# Fitting a minibinder to UbiT

A binder at this site faces a problem of mixed chemistry: it must cover a surface rich in leucine, valine and aromatic side chains while accommodating the polar groups among them. The target is the ubiquinone biosynthesis accessory factor UbiT from Escherichia coli O6:H1, and the binder is an 87-residue minibinder with three helices. All structures and changes in binding described here are predicted, and none has been measured.

Target sequence: MLDKLRSRIVHLGPSLLSVPVKLTPFALKRQVLEQVLSWQFRQALDDGELEFLEGRWLSIHVRDIDLQWFTSVVNGKLVVSQNAQADVSFSADASDLLMIAARKQDPDTLFFQRRLVIEGDTELGLYVKNLMDAIELEQMPKALRMMLLQLADFVEAGMKTAPETKQTSVGEPC

Starting binder sequence: SPLTNNKILVIVFFAEILGIIILKAAKKGHLLEKGIKLTKKLIKIVKNLKKQVENSPEPDQYIIDYAEFIIKYHKELLEIVKEKKNQ

Folding the sequences together gives this model.
Amino acid sequence: MLDKLRSRIVHLGPSLLSVPVKLTPFALKRQVLEQVLSWQFRQALDDGELEFLEGRWLSIHVRDIDLQWFTSVVNGKLVVSQNAQADVSFSADASDLLMIAARKQDPDTLFFQRRLVIEGDTELGLYVKNLMDAIELEQMPKALRMMLLQLADFVEAGMKTAPETKQTSVGEPC
Amino acid sequence: SPLTNNKILVIVFFAEILGIIILKAAKKGHLLEKGIKLTKKLIKIVKNLKKQVENSPEPDQYIIDYAEFIIKYHKELLEIVKEKKNQ
């Protein structure tokens, strides 16, 4: 299995890199995502800032890793589902979400650039936008937080050397 | 200090995700060497977590099998990346 996968990864590029995520059972994804969302948004939930999700579903699509789920609040708890009728949707690349969490990029800038996308009811969209401002790494377990910060530095270095700053072949300054 | 099985599961899942992000970012920014080193660090972390679960009083075989899958996948990706770098 993995030997054939290796050959296909070389030929299919970025879309094949999401194959492990597709092979991961949704039950595992739900368990992980509900735990992460609980860590990240426990205070917001307790303060009533997630009331807009009660009885409604937010679709989340992390595009570059092809991870998608639906989230809501049921009986005061954040829940994750594989299927729902979404009232509002959010999509982003995982690398951009990491930049926000590491405070290396501002969500408003990424929304303006259409790298973060919200669709659906306008009022619900404003609440989702406020949640993006609250994303941070401090609530994560220390081992995970350190991993994510190190990766954020690496991804940031890759962005600074990306083609956006190298339109010409004459070696523009970075 | 020991991590709970839920924390271990989350970390292993993120190691899967982060490995993908590392390889994509490394290709874009011409940082393949640093990307390989960082991916090796992720594999070591997952190996250590797998060992912790194996040595626990009630080993969770589901977590062990998942960690082994993630380790094998990233090792194969590293070999592919190393072959391309040498060409």

Each mutant is made from the current lead, the best design so far, and compared with it.

## 1. A26W and Y62K

Binder Ala26 in helix 1 rests against target Phe154, and Tyr62 in helix 3 against target Leu28. Do A26W and Y62K together do anything to binding?

Yes, they are predicted to weaken it, and both are dropped. Neither new residue keeps a steady contact, and the binder shifts, pulling its Ile22 off target Leu151. Tryptophan may be too bulky here, but either substitution could be responsible.

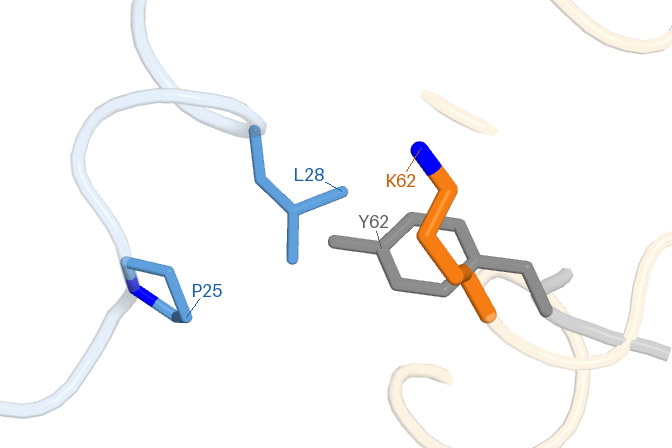
Y62K is shown with the old side chain in gray, the new one in orange, and target Pro25 and Leu28 in blue. Dashes in these pictures mark polar contacts in a single prediction; only those that persist from model to model count as bonds in the text.

## 2. F13L and F69L

Binder Phe13 in helix 1 touches target Val32 and Leu67, while Phe69 in helix 3 touches target Pro20. After F13L and F69L, does binding go down?

Yes, predicted binding falls sharply, so the starting design stays. The mutant cannot be placed reliably on the target. Leucine is still hydrophobic, which suggests that the size or flat shape of at least one ring matters.

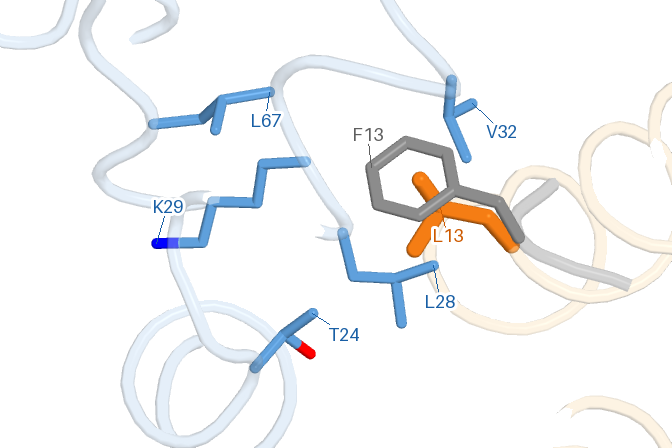
F13L is shown with target Thr24, Leu28, Lys29, Val32 and Leu67.

## 3. N6Q and F14M

In binder helix 1, Asn6 hydrogen-bonds to target Gln31, and Phe14 sits among target Val36, Leu144 and Leu148. If the current lead acquires N6Q and F14M, which way does binding move?

Probably nowhere: the prediction stays about flat, and neither is kept. Gln6 retains the bond, adds one to the Gln31 backbone and reaches target Gln35, while Met14 loses Leu148. A gain and a loss may be cancelling.

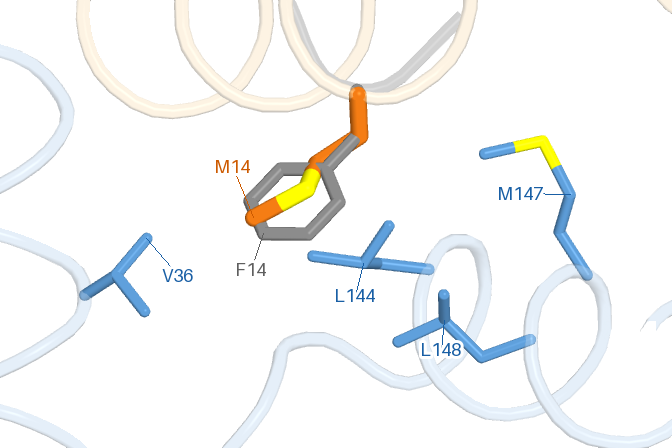
F14M is shown with target Val36, Leu144, Met147 and Leu148.

## 4. Y73F

Binder Tyr73 in helix 3 lies against target Leu5, Ile9 and Pro20 and hydrogen-bonds to the backbone of target Leu17. Is Y73F likely to make the binder stickier?

No, predicted binding is essentially unchanged, and tyrosine stays. Phenylalanine keeps the same packing without the hydrogen bond, so the hydroxyl seems to contribute little.

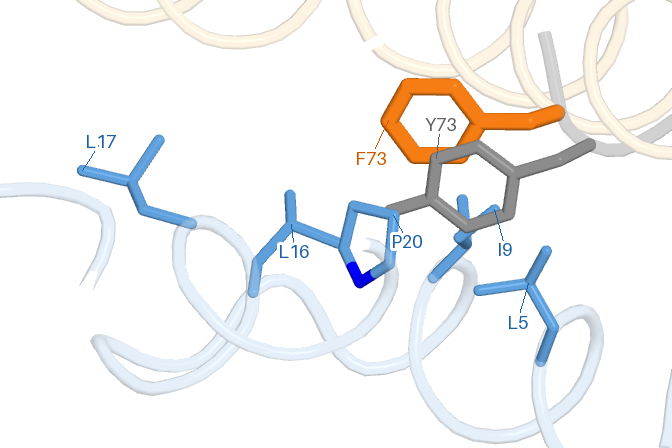
Y73F is shown with target Leu5, Ile9, Leu16, Leu17 and Pro20.

## 5. E16Q

Binder Glu16 in helix 1 touches target Pro20 and Val21, and hydrogen-bonds to the Val21 backbone and to target Thr24. Does E16Q affect binding at all?

Not really; it is predicted to be neutral and is not adopted. Gln16 keeps the packing and the backbone bond but loses the bond to Thr24. In this design, an uncharged group of similar shape appears adequate.

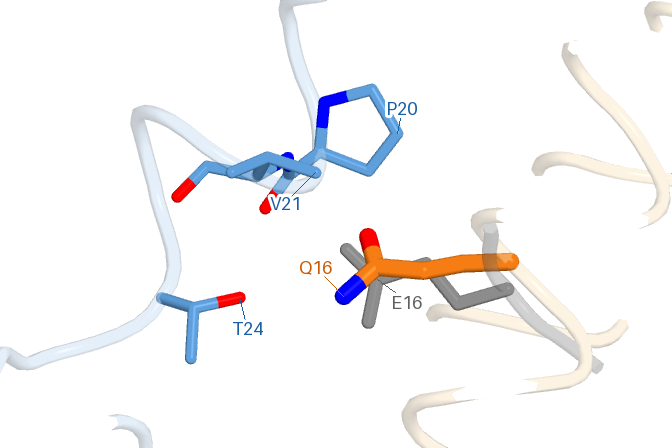
E16Q is shown with target Pro20, Val21 and Thr24.

## 6. Y66V and E76R

In binder helix 3, Tyr66 meets target Leu28, and Glu76 lies against target Arg6. Does binding drop after Y66V and E76R?

Yes, the predicted drop is large, and both are discarded. No trustworthy bound arrangement emerges. Arginine may repel Arg6, and valine may be too short to replace the ring, but the two effects cannot be separated.

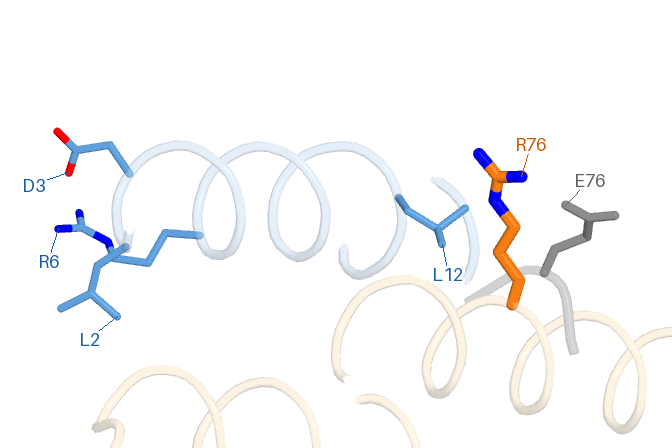
E76R is shown with target Leu2, Asp3, Arg6 and Leu12.

## 7. L18A

Binder Leu18 in helix 1 presses against target Met147, Leu148 and Leu151. Supposing the current lead takes on L18A, where does binding go?

Upward, by prediction, and this mutant becomes the current lead. Ala18 touches only Leu151, so added contact does not explain the gain. Leucine may crowd this target helix, whereas a small, helix-favoring alanine could let the surfaces settle together.

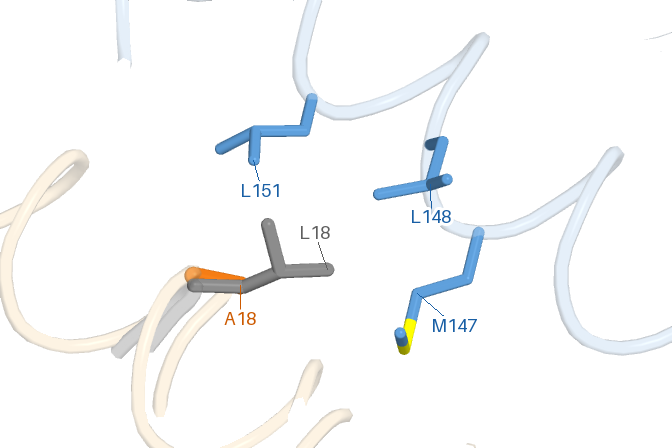
L18A is shown with target Met147, Leu148 and Leu151.

## 8. K7E and E16Q

In binder helix 1, Lys7 lies against target Trp39 and Pro141, while Glu16 engages target Pro20, Val21 and Thr24. Are K7E and E16Q likely to tighten the binder's hold?

No, computed binding stays about level, and the pair is set aside. Glu7 keeps the same neighbors despite its reversed charge, perhaps because the packing uses the side chain's carbon stem. Gln16 again loses the bond to Thr24.

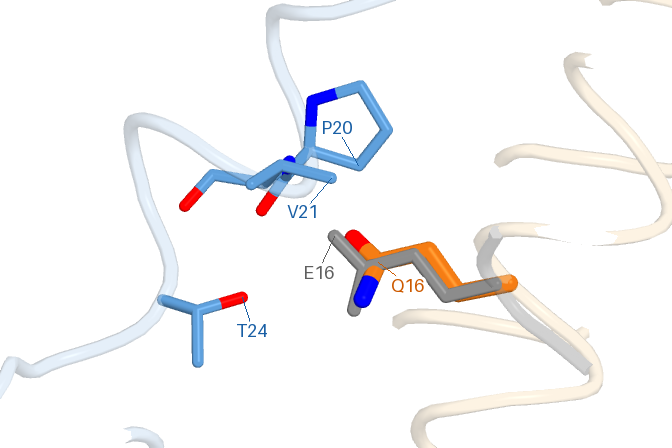
E16Q is shown beside target Pro20, Val21 and Thr24.

## 9. I45L

Binder Ile45 in helix 2 has no steady target contact in the current lead. Does I45L make any difference to binding?

Not really; the modelled effect is neutral, and isoleucine stays. Leu45 only grazes target Met147, so this exchange of similar side chains is probably too peripheral to matter.

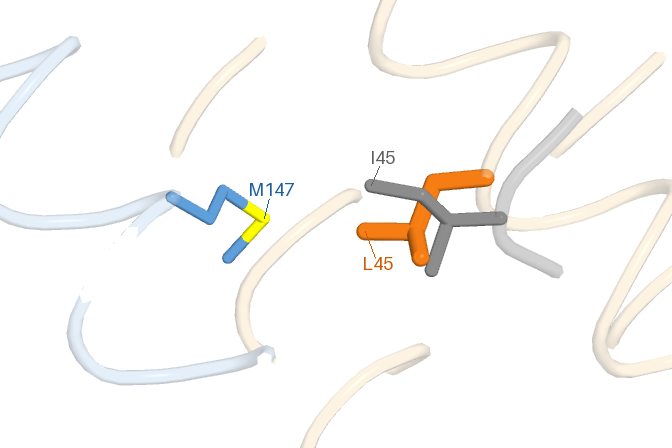
I45L is shown with target Met147.

## 10. H30Q

Binder His30 sits in the loop after helix 1, without a lasting target contact. After H30Q, does binding decline?

No, it is predicted to stay level, and the current lead stands. Gln30 finds no steady partner either, which probably explains the lack of effect.

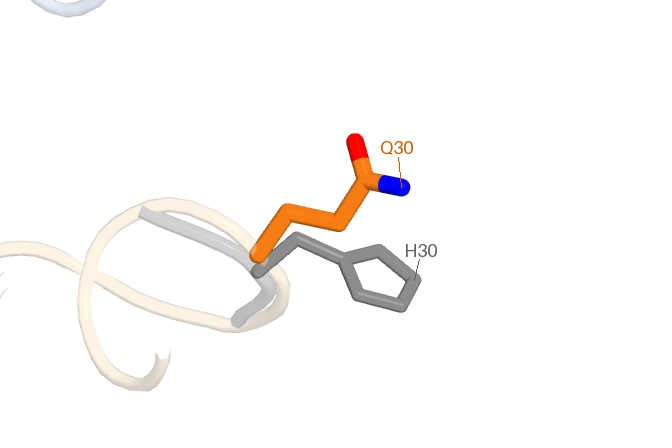
H30Q is shown with the old binder laid onto the new pose and no target residue near enough to draw.

## 11. E16Q with Ala18 in place

Binder Glu16 still touches target Pro20 and Val21 and bonds to the Val21 backbone and target Thr24. If the current lead, now carrying Ala18, acquires E16Q alone, which way does binding move?

Downward, according to the prediction, so glutamate stays. Gln16 keeps its other contacts but gives up Thr24. The same loss occurs in the neutral mutants 5 and 8, so it cannot fully explain this result. The cost seems to depend on the rest of the binder.

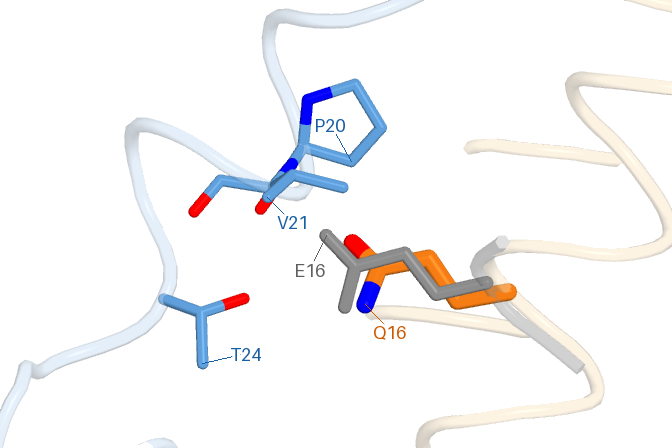
E16Q is shown alongside target Pro20, Val21 and Thr24.

## 12. V10F

Binder Val10 in helix 1 nestles among target Val32, Gln35 and Trp39. Is V10F likely to make the binder stickier?

No, it is predicted to be far less sticky, and valine stays. Phe10 trades Gln35 for target Val36 and Leu144, and the binder shifts, taking its Lys7 away from target Trp39 and Pro141. The ring probably needs more room than the original fit allows.

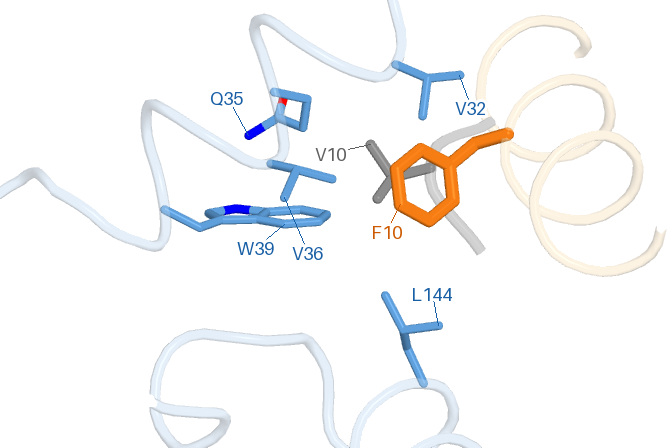
V10F is shown with target Val32, Gln35, Val36, Trp39 and Leu144.

## 13. F14Y and E83K

Binder Phe14 contacts target Val36, Leu144 and Leu148, and Glu83 in helix 3 forms a salt bridge with target Arg6. Do F14Y and E83K alter binding?

Yes, they weaken predicted binding, and neither is kept. Tyr14 retains the same neighbors, while Lys83 has no steady partner. The cost could come from placing a hydroxyl among nonpolar side chains, from breaking the salt bridge, or from both.

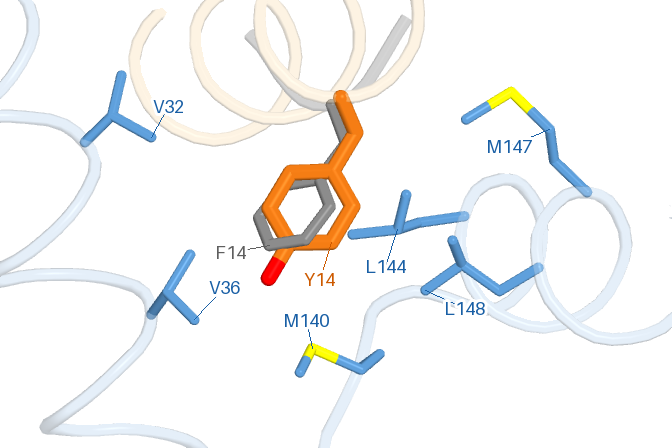
F14Y is shown with target Val32, Val36, Met140, Leu144, Met147 and Leu148.

## 14. H30G and Y62E

Binder His30 in the loop has no steady target partner, while Tyr62 leans on target Leu28. Does binding go down after H30G and Y62E?

No, it is predicted to go up instead, and both join the current lead. Neither new residue holds a steady contact, although binder Leu38 gains target Leu151 and binder Tyr66 gains target Thr24. Glycine might ease the loop's turn, or glutamate might improve the charge balance, but the contacts do not settle the cause.

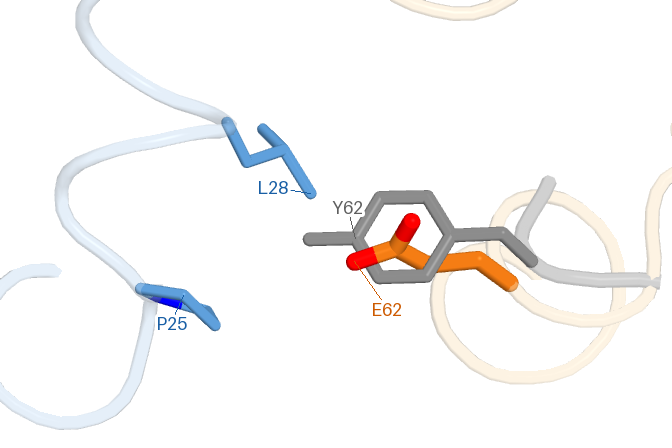
Y62E is shown with target Pro25 and Leu28.

## 15. K7E and I80F

Binder Lys7 rests on target Trp39 and Pro141, while Ile80 in helix 3 now lacks a steady target contact. If the current lead gains K7E and I80F, where does binding head?

Upward, in the prediction, and both are carried forward. Glu7 keeps the same contacts, and Phe80 reaches target Leu17, plausibly covering more hydrophobic surface. Glu7 may also help, since mutant 8 fares better than mutant 11 and differs from it only by K7E.

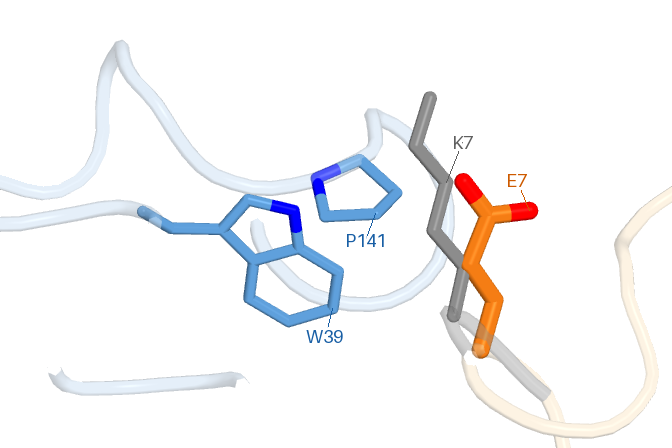
K7E is shown with target Trp39 and Pro141.

## The best design

Mutant 15 is the best overall. It carries K7E, L18A, H30G, Y62E and I80F, has a confidently modelled interface, and is predicted to bind far better than the start.

Final sequence: SPLTNNEILVIVFFAEIAGIIILKAAKKGGLLEKGIKLTKKLIKIVKNLKKQVENSPEPDQEIIDYAEFIIKYHKELLEFVKEKKNQ

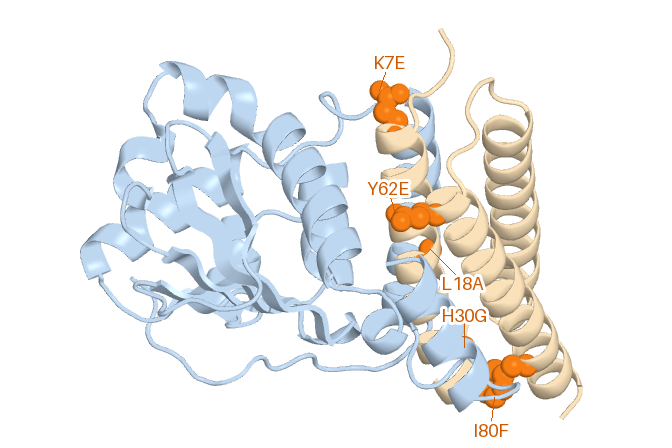
The final complex is shown with the target in pale blue, the binder in pale orange, and side chains that differ from the start as orange spheres.

## What UbiT wants from a binder

The predictions favor a carefully sized hydrophobic face on binder helix 1. Compact Val10 fits beside target Val32 and Trp39, Phe13 meets target Val32 and Leu67, and Phe14 covers target Val36, Leu144 and Leu148. Small Ala18 suits the spot opposite target Leu151. Among polar residues, Asn6 bonds to target Gln31 and Gln35, and Glu16 is the safer choice beside target Val21 and Thr24.

In the best design, binder Leu31 and Leu38 cover target Phe154. Helix 3 lays the rings of Tyr66, Phe69, Tyr73 and Phe80 over the target's N-terminal region, with binder Glu76 bonding to target Ser15. Glutamates at binder positions 7 and 62, glycine at 30 and phenylalanine at 80 are favored, though each arrives as part of a pair.

The predictions argue against a ring at binder position 10 and leucine at 18. With less certainty about individual causes, they also discourage tryptophan at 26, tyrosine at 14, removing the rings at 13, 66 and 69, and placing positive charge at 62, 76 or 83.